Interviewer: The target is the LuxR-type helix-turn-helix domain of GfsR, a probable transcriptional regulator from Streptomyces halstedii: DSSPSLALSPQEREIMTRLASGLSVREIAVEMRLAEKTVRNYLSHIYGKLGVRSRSQALLRWLGHP

The starting antibody Fv, numbered sequentially along each chain, is: VH: QVQLVQSGSELKKPGASVRISCKASGYTFTSFLINWVRQAPGQGLEWMGWIDTGTGKPTYAQAFTGRFVFSLDTSVNTAYLQINSLEAGDTAVYYCARALDSNTLALAYWGQGTLVTVSS VL: QSALTQPPSASGSPGQSVTISCTGTSSDLGGYGYVSWYQQHPGSAPKLIIYENSDRPSGVPDRFSGSKSGNTASLTVSGLQAEDEADYYCSSQYAPLILVFGGGTKLTVL

Modelled complex:
């Protein structure tokens, strides 16, 4: 289970859905009632699960661009 | 510290091809998209598309889906823009650009630009 | 390719404030939270001065400010200086990872 396709948690999916809608980290934090630092920590963890290091690449993996 | 350095200007005839390089330093090349932006003389900025440096897969803006080819050589941290079947209307400065940081999409780091002149 | 409209020119005297607008279609600009502004002096690459509507990168003076309301984003340059004479472009995401630039505004310092 070291596969790059590790499933995202429900909270991680909520964050990715909002990223794909075009929201900034600040806007995501407001909508989810989290600190911006917390959202950035979630994003770092999501990037690790997706095998990427940036928002742009994370979005590509999320939207089906391998 | 992040730096994008582009190849020098080119003077070409219609029908020829040109390849522009964009060499990256100061960061992990495969972690960020490289965007390409065109600016014709006296005109505004025109987004051409990007290449995913992690996979090598390009995406082109609709106007640039024909004669324009993005590619990479990750062994030398370099992105390329090739323009085939050059036309007079391809005369422009071409820029490569990268996002500000891992969580931001805005283009903070730009190459110095490469002027391509297409003249009979 | 642009859905972003900017005035072609703007001007002001040293020390004054100038605001440059960037207007999109109601559904596109109003639905996205990302507007960036770029400054470009002749012969130079664009420089990012505002991102995510109102944030400044390190090294950009606070006399440059950005805002967005509805379908219109605004860049305000206060305390106008001669070096602010440049072209200014807004940019937005038209769709996920698809960028668009406005047509540009030439700012003249009188």
């Amino acid at each position: 289970d070291s596969s790059p396709s590790l499933a995202l948690s429900p909270q991680e999916r909520e964050i990715m859905t909002r990223l794909a809608s075009g929201l900034s980290v600040r806007e995501i934090a407001v909508e989810m009632r989290l600190a911006e630092k917390t959202v950035r920590n979630y994003l770092s963890h999501i990037y690790g699960k997706l095998g990427v290091r940036s928002r742009s690449q994370a979005l590509l993996r999320w939207l089906g661009h391998p | 510290q992040v730096q994008l350095v582009q190849s020098g200007s080119e003077l070409k005839k219609p029908g020829a091809s040109v390849r522009i390089s964009c060499k990256a330093s100061g960061y992990t090349f495969t972690s960020f998209l490289i965007n390409w932006v065109r600016q014709a003389p006296g005109q505004g900025l025109e987004w051409m598309g990007w290449i995913d440096t992690g996979t090598g897969k390009p995406t082109y803006a609709q106007a640039f889906t024909g004669r324009f080819v993005f590619s990479l050589d990750t062994s030398v941290n370099t992105a390329y823009l090739q323009i085939n079947s050059l036309e007079a209307g391809d005369t422009a400065v071409y820029y490569c650009a990268r996002a500000l940081d891992s969580n931001t999409l805005a283009l903070a780091y730009w190459g110095q630009g490469t002027l391509v002149t297409v003249s009979s | 390719q642009s859905a972003l409209t900017q005035p072609p020119s703007a001007s002001g005297s040293p020390g004054q404030s100038v605001t440059i607008s960037c207007t999109g279609t109601s559904s596109d600009l109003g639905g996205y939270g990302y507007v960036s502004w770029y400054q470009q002096h002749p012969g130079s690459a664009p420089k990012l001065i505002i991102y995510e509507n109102s944030d400044r990168p390190s090294g950009v003076p606070d006399r440059f400010s950005g805002s967005k309301s509805g379908n219109t984003a605004s860049l305000t340059v206060s305390g106008l200086q001669a070096e602010d004479e440049a072209d200014y472009y807004c940019s937005s995401q038209y769709a996920p990872l698809i960028l668009v630039f406005g047509g540009g505004t030439k700012l003249t310092v009188l």

How does it sit?

Designer: The heavy chain grips target residues Arg53 to Gln57, plus Tyr47 and Leu60. The light chain covers the target's Ser21, Ser24 and Arg26 and reaches over to Leu59 and Leu63. All structures and binding effects here are computed, not measured.

Interviewer: What about serine in place of heavy Asp52?

Designer: The aspartate hydrogen-bonds to target Gln57 and lies against Leu60. Predicted affinity is far lower, and no reliable pose emerges. Serine is probably too short to replace that anchor.

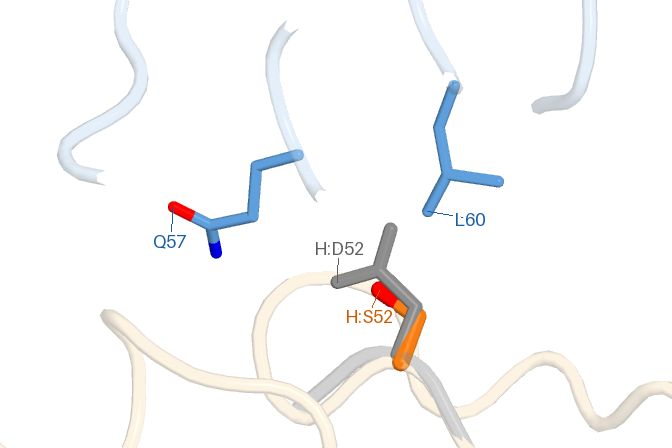
Serine in place of heavy Asp52 near target Gln57 and Leu60, with the old side chain gray, the new orange and the target blue. These views use one predicted model apiece and draw its polar contacts as dashes; only those that persist from model to model count as bonds in the text.

Interviewer: And leucine in place of heavy Gly54?

Designer: The glycine only grazes target Gln57. This mutant outperforms in silico and becomes the parent sequence. Leucine brushes target Gly51, Val52, Gln57 and Arg61, perhaps covering surface that glycine leaves bare.

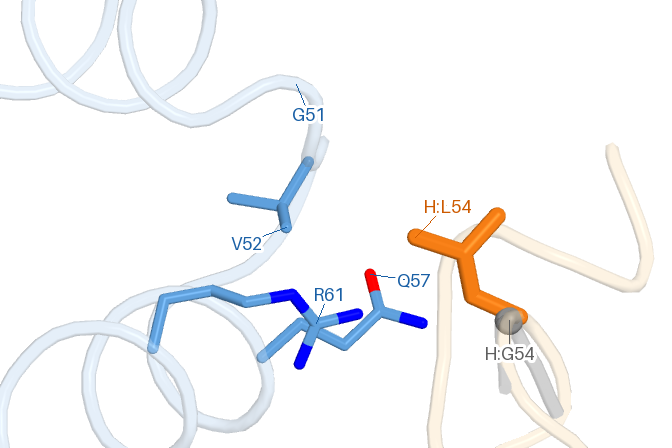
Leucine in place of heavy Gly54, with target Gly51, Val52, Gln57 and Arg61.

Interviewer: Valine in place of heavy Thr55, with aspartate in place of heavy Ser102?

Designer: Thr55 skims target Arg61 and Pro66, while Ser102's backbone hydrogen-bonds to target Tyr47 and Arg55. The modelled interaction gets weaker. Valine skims only Arg61, and aspartate bonds only to Arg55. Heavy Thr104 gains contacts, but heavy Asn103 loses Tyr47 and heavy Leu105 loses Arg55 and Ser56. That suggests a disturbed CDR-H3, though either mutation could be responsible.

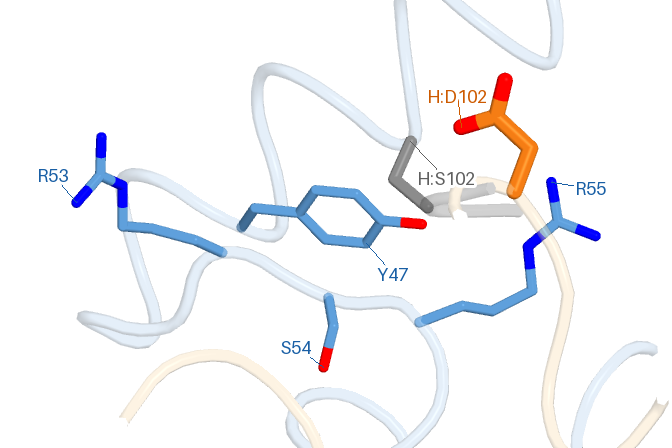
Aspartate in place of heavy Ser102, with target Tyr47, Arg53, Ser54 and Arg55.

Interviewer: How does asparagine in place of light Tyr32 fare?

Designer: The tyrosine rests on target Ser21. The mutation is predicted to be tolerated, with no real gain, so the parent sequence stays. Asparagine settles against target Gly22 and Leu23, so the ring seems dispensable.

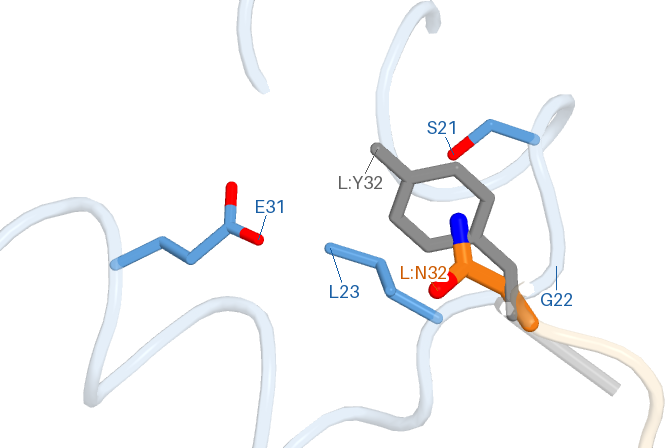
Asparagine in place of light Tyr32, with target Ser21, Gly22, Leu23 and Glu31.

Interviewer: Glutamate in place of light Tyr34?

Designer: In the parent sequence, this tyrosine only brushes target Gly22 and Arg55. The mutant underperforms in silico. Yet glutamate gains a backbone hydrogen bond to Gly22, packing on target Ser24 and a salt bridge with Arg55, while light Leu97 trades target Ser56 for Leu63. Partly burying a charge may cost more than these contacts repay.

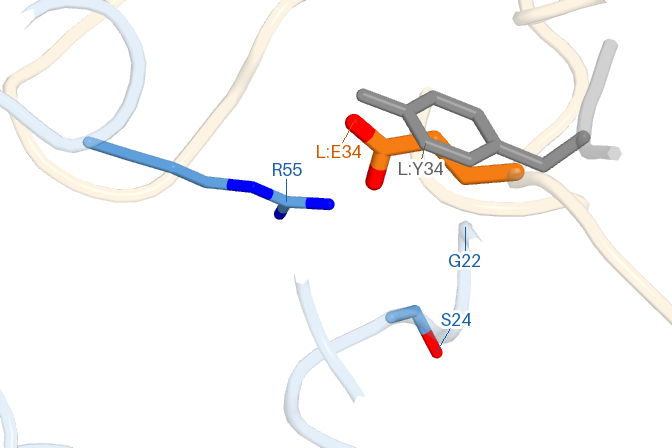
Glutamate in place of light Tyr34, with target Gly22, Ser24 and Arg55.

Interviewer: Tyrosine in place of heavy Phe32, plus threonine in place of heavy Lys57?

Designer: Phe32 sits against target Ser54, and Lys57 grazes target Pro66. Predicted affinity is lower. Both contacts persist, so they don't explain the drop.

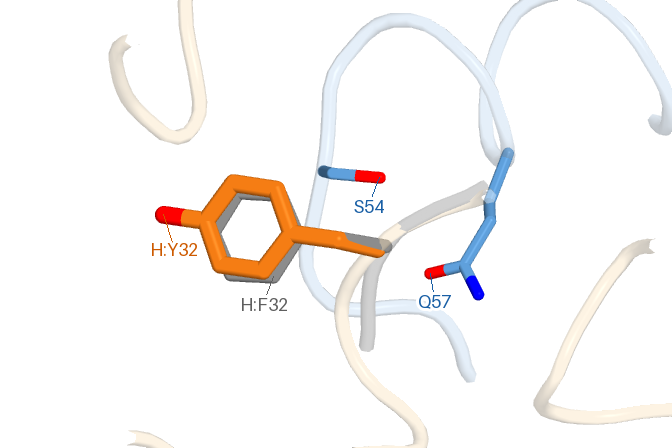
Tyrosine in place of heavy Phe32, with target Ser54 and Gln57.

Interviewer: What of isoleucine in place of heavy Leu33 and phenylalanine in place of heavy Leu105?

Designer: Both leucines press on target Ser56, and Leu105 also on target Arg55. The pair is predicted to be harmful. Those contacts survive, and phenylalanine adds target Leu59. Different branching or added bulk may fit poorly here, but the two can't be separated.

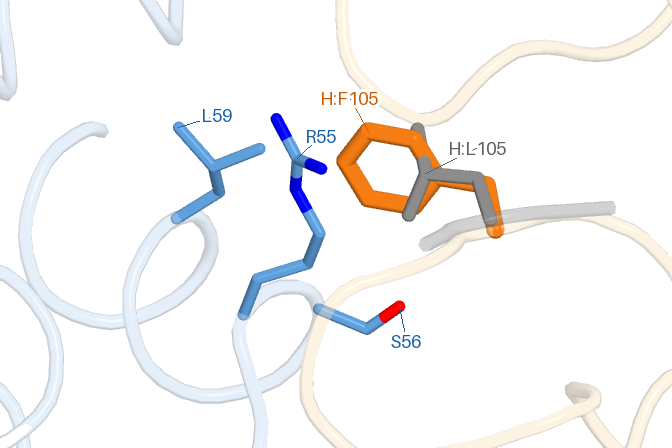
Phenylalanine in place of heavy Leu105, with target Arg55, Ser56 and Leu59.

Interviewer: And tyrosine in place of heavy Leu33, alone?

Designer: That again replaces the leucine on target Ser56. The modelled interaction gets much weaker, with no dependable pose. There is probably no room for a large ring.

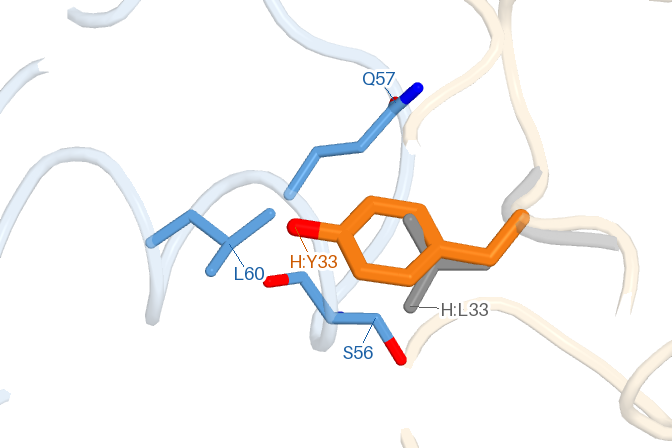
Tyrosine in place of heavy Leu33, laid onto the parent's pose, with target Ser56, Gln57 and Leu60.

Interviewer: Asparagine in place of heavy Ser31?

Designer: The serine leans on target Arg53, and its backbone hydrogen-bonds to target Ser54. This is predicted to be harmless, but no better, and isn't kept. Both contacts remain, plausibly because neither needs serine specifically.

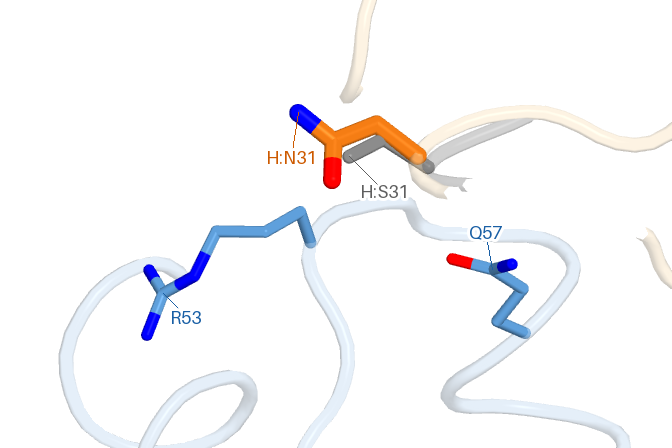
Asparagine in place of heavy Ser31, with target Arg53 and Gln57.

Interviewer: Glutamine in place of heavy Thr30?

Designer: Thr30 hydrogen-bonds to target Gln57 through its backbone. The mutation is predicted to be damaging. The bond survives, leaving the cause unclear.

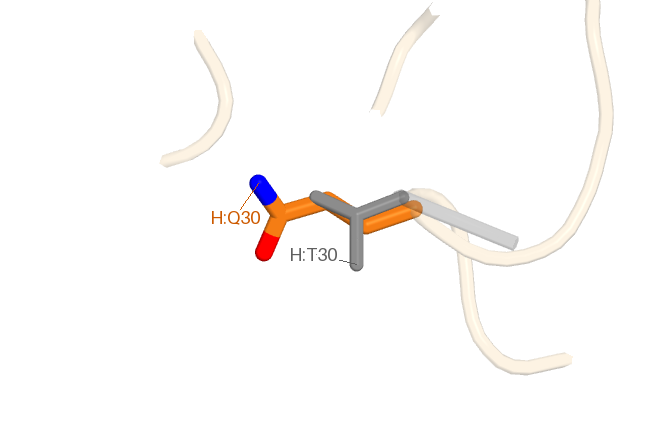
Glutamine in place of heavy Thr30, with no target residue close enough to draw.

Interviewer: How about glycine in place of light Asp55, with valine in place of light Pro96?

Designer: Asp55 forms a salt bridge with target Arg26, and Pro96 touches target Leu63. Predicted affinity is about the same, so the parent sequence stands. The bridge disappears, valine keeps Leu63, and light Tyr32 swaps target Ser21 for a hydrogen bond to Glu31. The bridge may matter little, or the changes may offset each other.

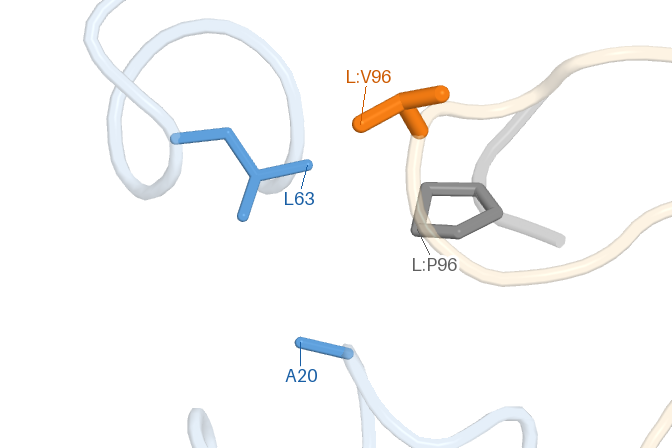
Valine in place of light Pro96, with target Ala20 and Leu63.

Interviewer: Tryptophan in place of light Tyr32?

Designer: This replaces the ring on target Ser21, and the modelled interaction gets weaker. Tryptophan touches both Ser21 and target Gly22, but may be too bulky to sit comfortably.

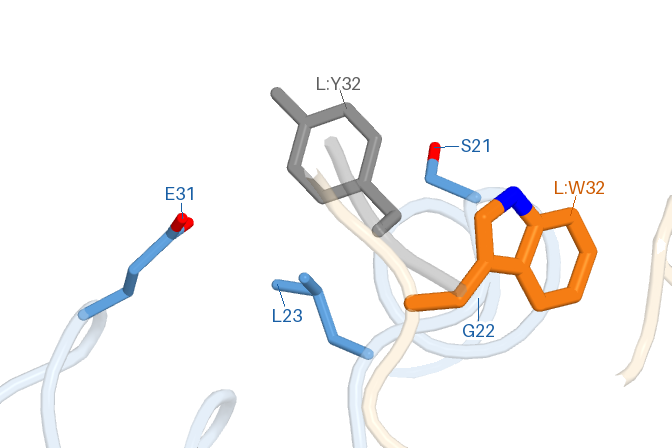
Tryptophan in place of light Tyr32, with target Ser21, Gly22, Leu23 and Glu31.

Interviewer: Glutamine in place of light Tyr34?

Designer: The tyrosine has only those faint contacts with target Gly22 and Arg55. Predicted affinity is higher, making this the parent sequence. Glutamine hydrogen-bonds to Gly22's backbone and to target Glu27, although light Leu97 loses target Ser56. Unlike the similarly sized glutamate, a neutral amide can donate hydrogen bonds and isn't repelled by Glu27, which may explain the difference.

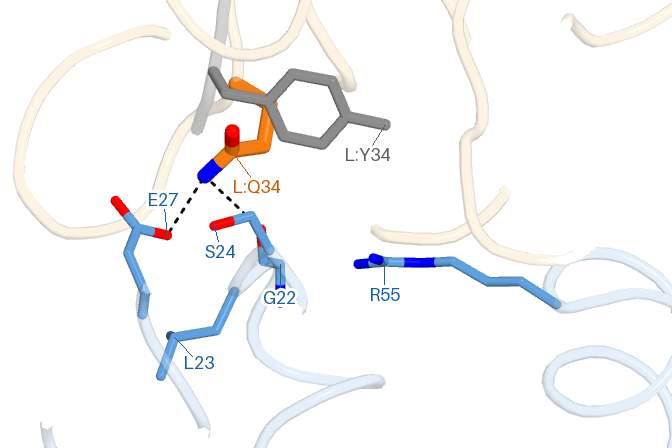
Glutamine in place of light Tyr34, with target Gly22, Leu23, Ser24, Glu27 and Arg55.

Interviewer: Tryptophan in place of heavy Thr53, with glycine in place of light Pro96?

Designer: Thr53 skims target Gln57, and Pro96 rests on target Leu63. The mutant underperforms in silico. Tryptophan finds no lasting contact, and glycine merely grazes target Leu59. Heavy Leu54 and Ser102 gain packing, but heavy Phe32 loses target Ser54. Losing the Leu63 contact, which valine preserves, may contribute, though neither mutation is isolated.

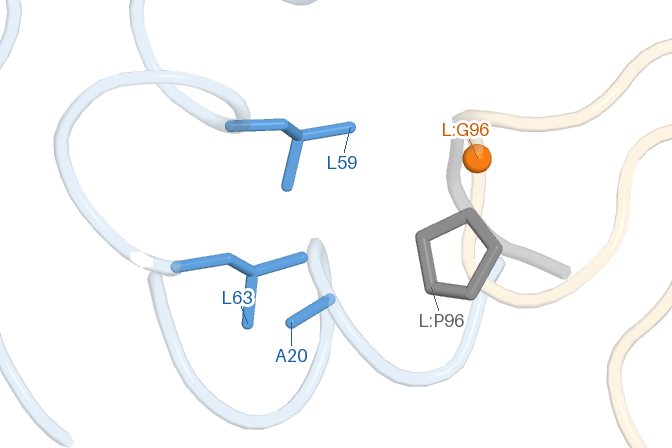
Glycine in place of light Pro96, with target Ala20, Leu59 and Leu63.

Interviewer: Phenylalanine in place of heavy Lys57, and lysine in place of light Tyr32?

Designer: Lys57 now lies against target Pro66, while Tyr32 covers target Ser21, Gly22 and Leu23 and hydrogen-bonds to Glu31. The pair is predicted to be advantageous and is carried forward. Both new residues retain the packing, the Glu31 bond goes, and light Leu97 regains target Ser56. A ring may suit proline, and lysine may suit the acidic neighborhood, but neither can be credited alone.

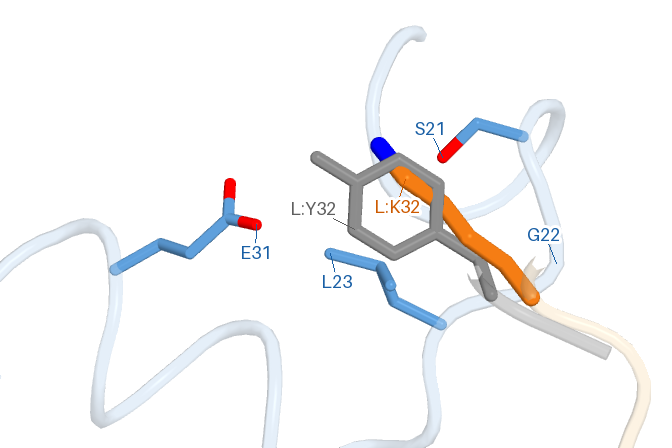
Lysine in place of light Tyr32, with target Ser21, Gly22, Leu23 and Glu31.

Interviewer: Which design comes out best overall?

Designer: That mutant, carrying heavy Leu54 and Phe57 with light Lys32 and Gln34. Its predicted affinity is far higher than the starting design's, and its interface is confidently modelled: VH: QVQLVQSGSELKKPGASVRISCKASGYTFTSFLINWVRQAPGQGLEWMGWIDTLTGFPTYAQAFTGRFVFSLDTSVNTAYLQINSLEAGDTAVYYCARALDSNTLALAYWGQGTLVTVSS VL: QSALTQPPSASGSPGQSVTISCTGTSSDLGGKGQVSWYQQHPGSAPKLIIYENSDRPSGVPDRFSGSKSGNTASLTVSGLQAEDEADYYCSSQYAPLILVFGGGTKLTVL

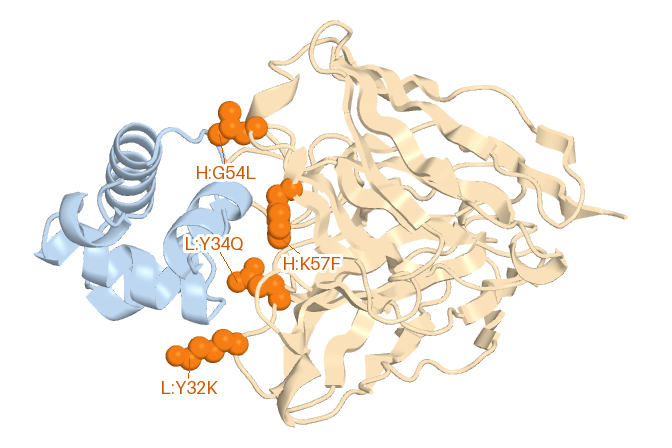
The final complex, with the target pale blue, the binder pale orange and changed side chains as orange spheres.

Interviewer: So what does this target want?

Designer: The predictions favor keeping heavy Asp52, which in the final model engages target Gln57, Leu60 and Arg61, and heavy Leu33 on target Ser56. They also favor preserving CDR-H3's hydrogen bonds to target Tyr47 and Arg55, and the hydrophobic cover that heavy Trp50 and light Leu97 give target Leu60.

Around that core, they favor leucine at heavy 54 against target Val52, a neutral amide at light 34 for target Gly22 and Glu27, and, as a pair, phenylalanine at heavy 57 with lysine at light 32. They argue against serine at heavy 52, tyrosine at heavy 33, glutamine at heavy 30, glutamate at light 34 and tryptophan at light 32. Extra contacts alone don't ensure higher predicted affinity.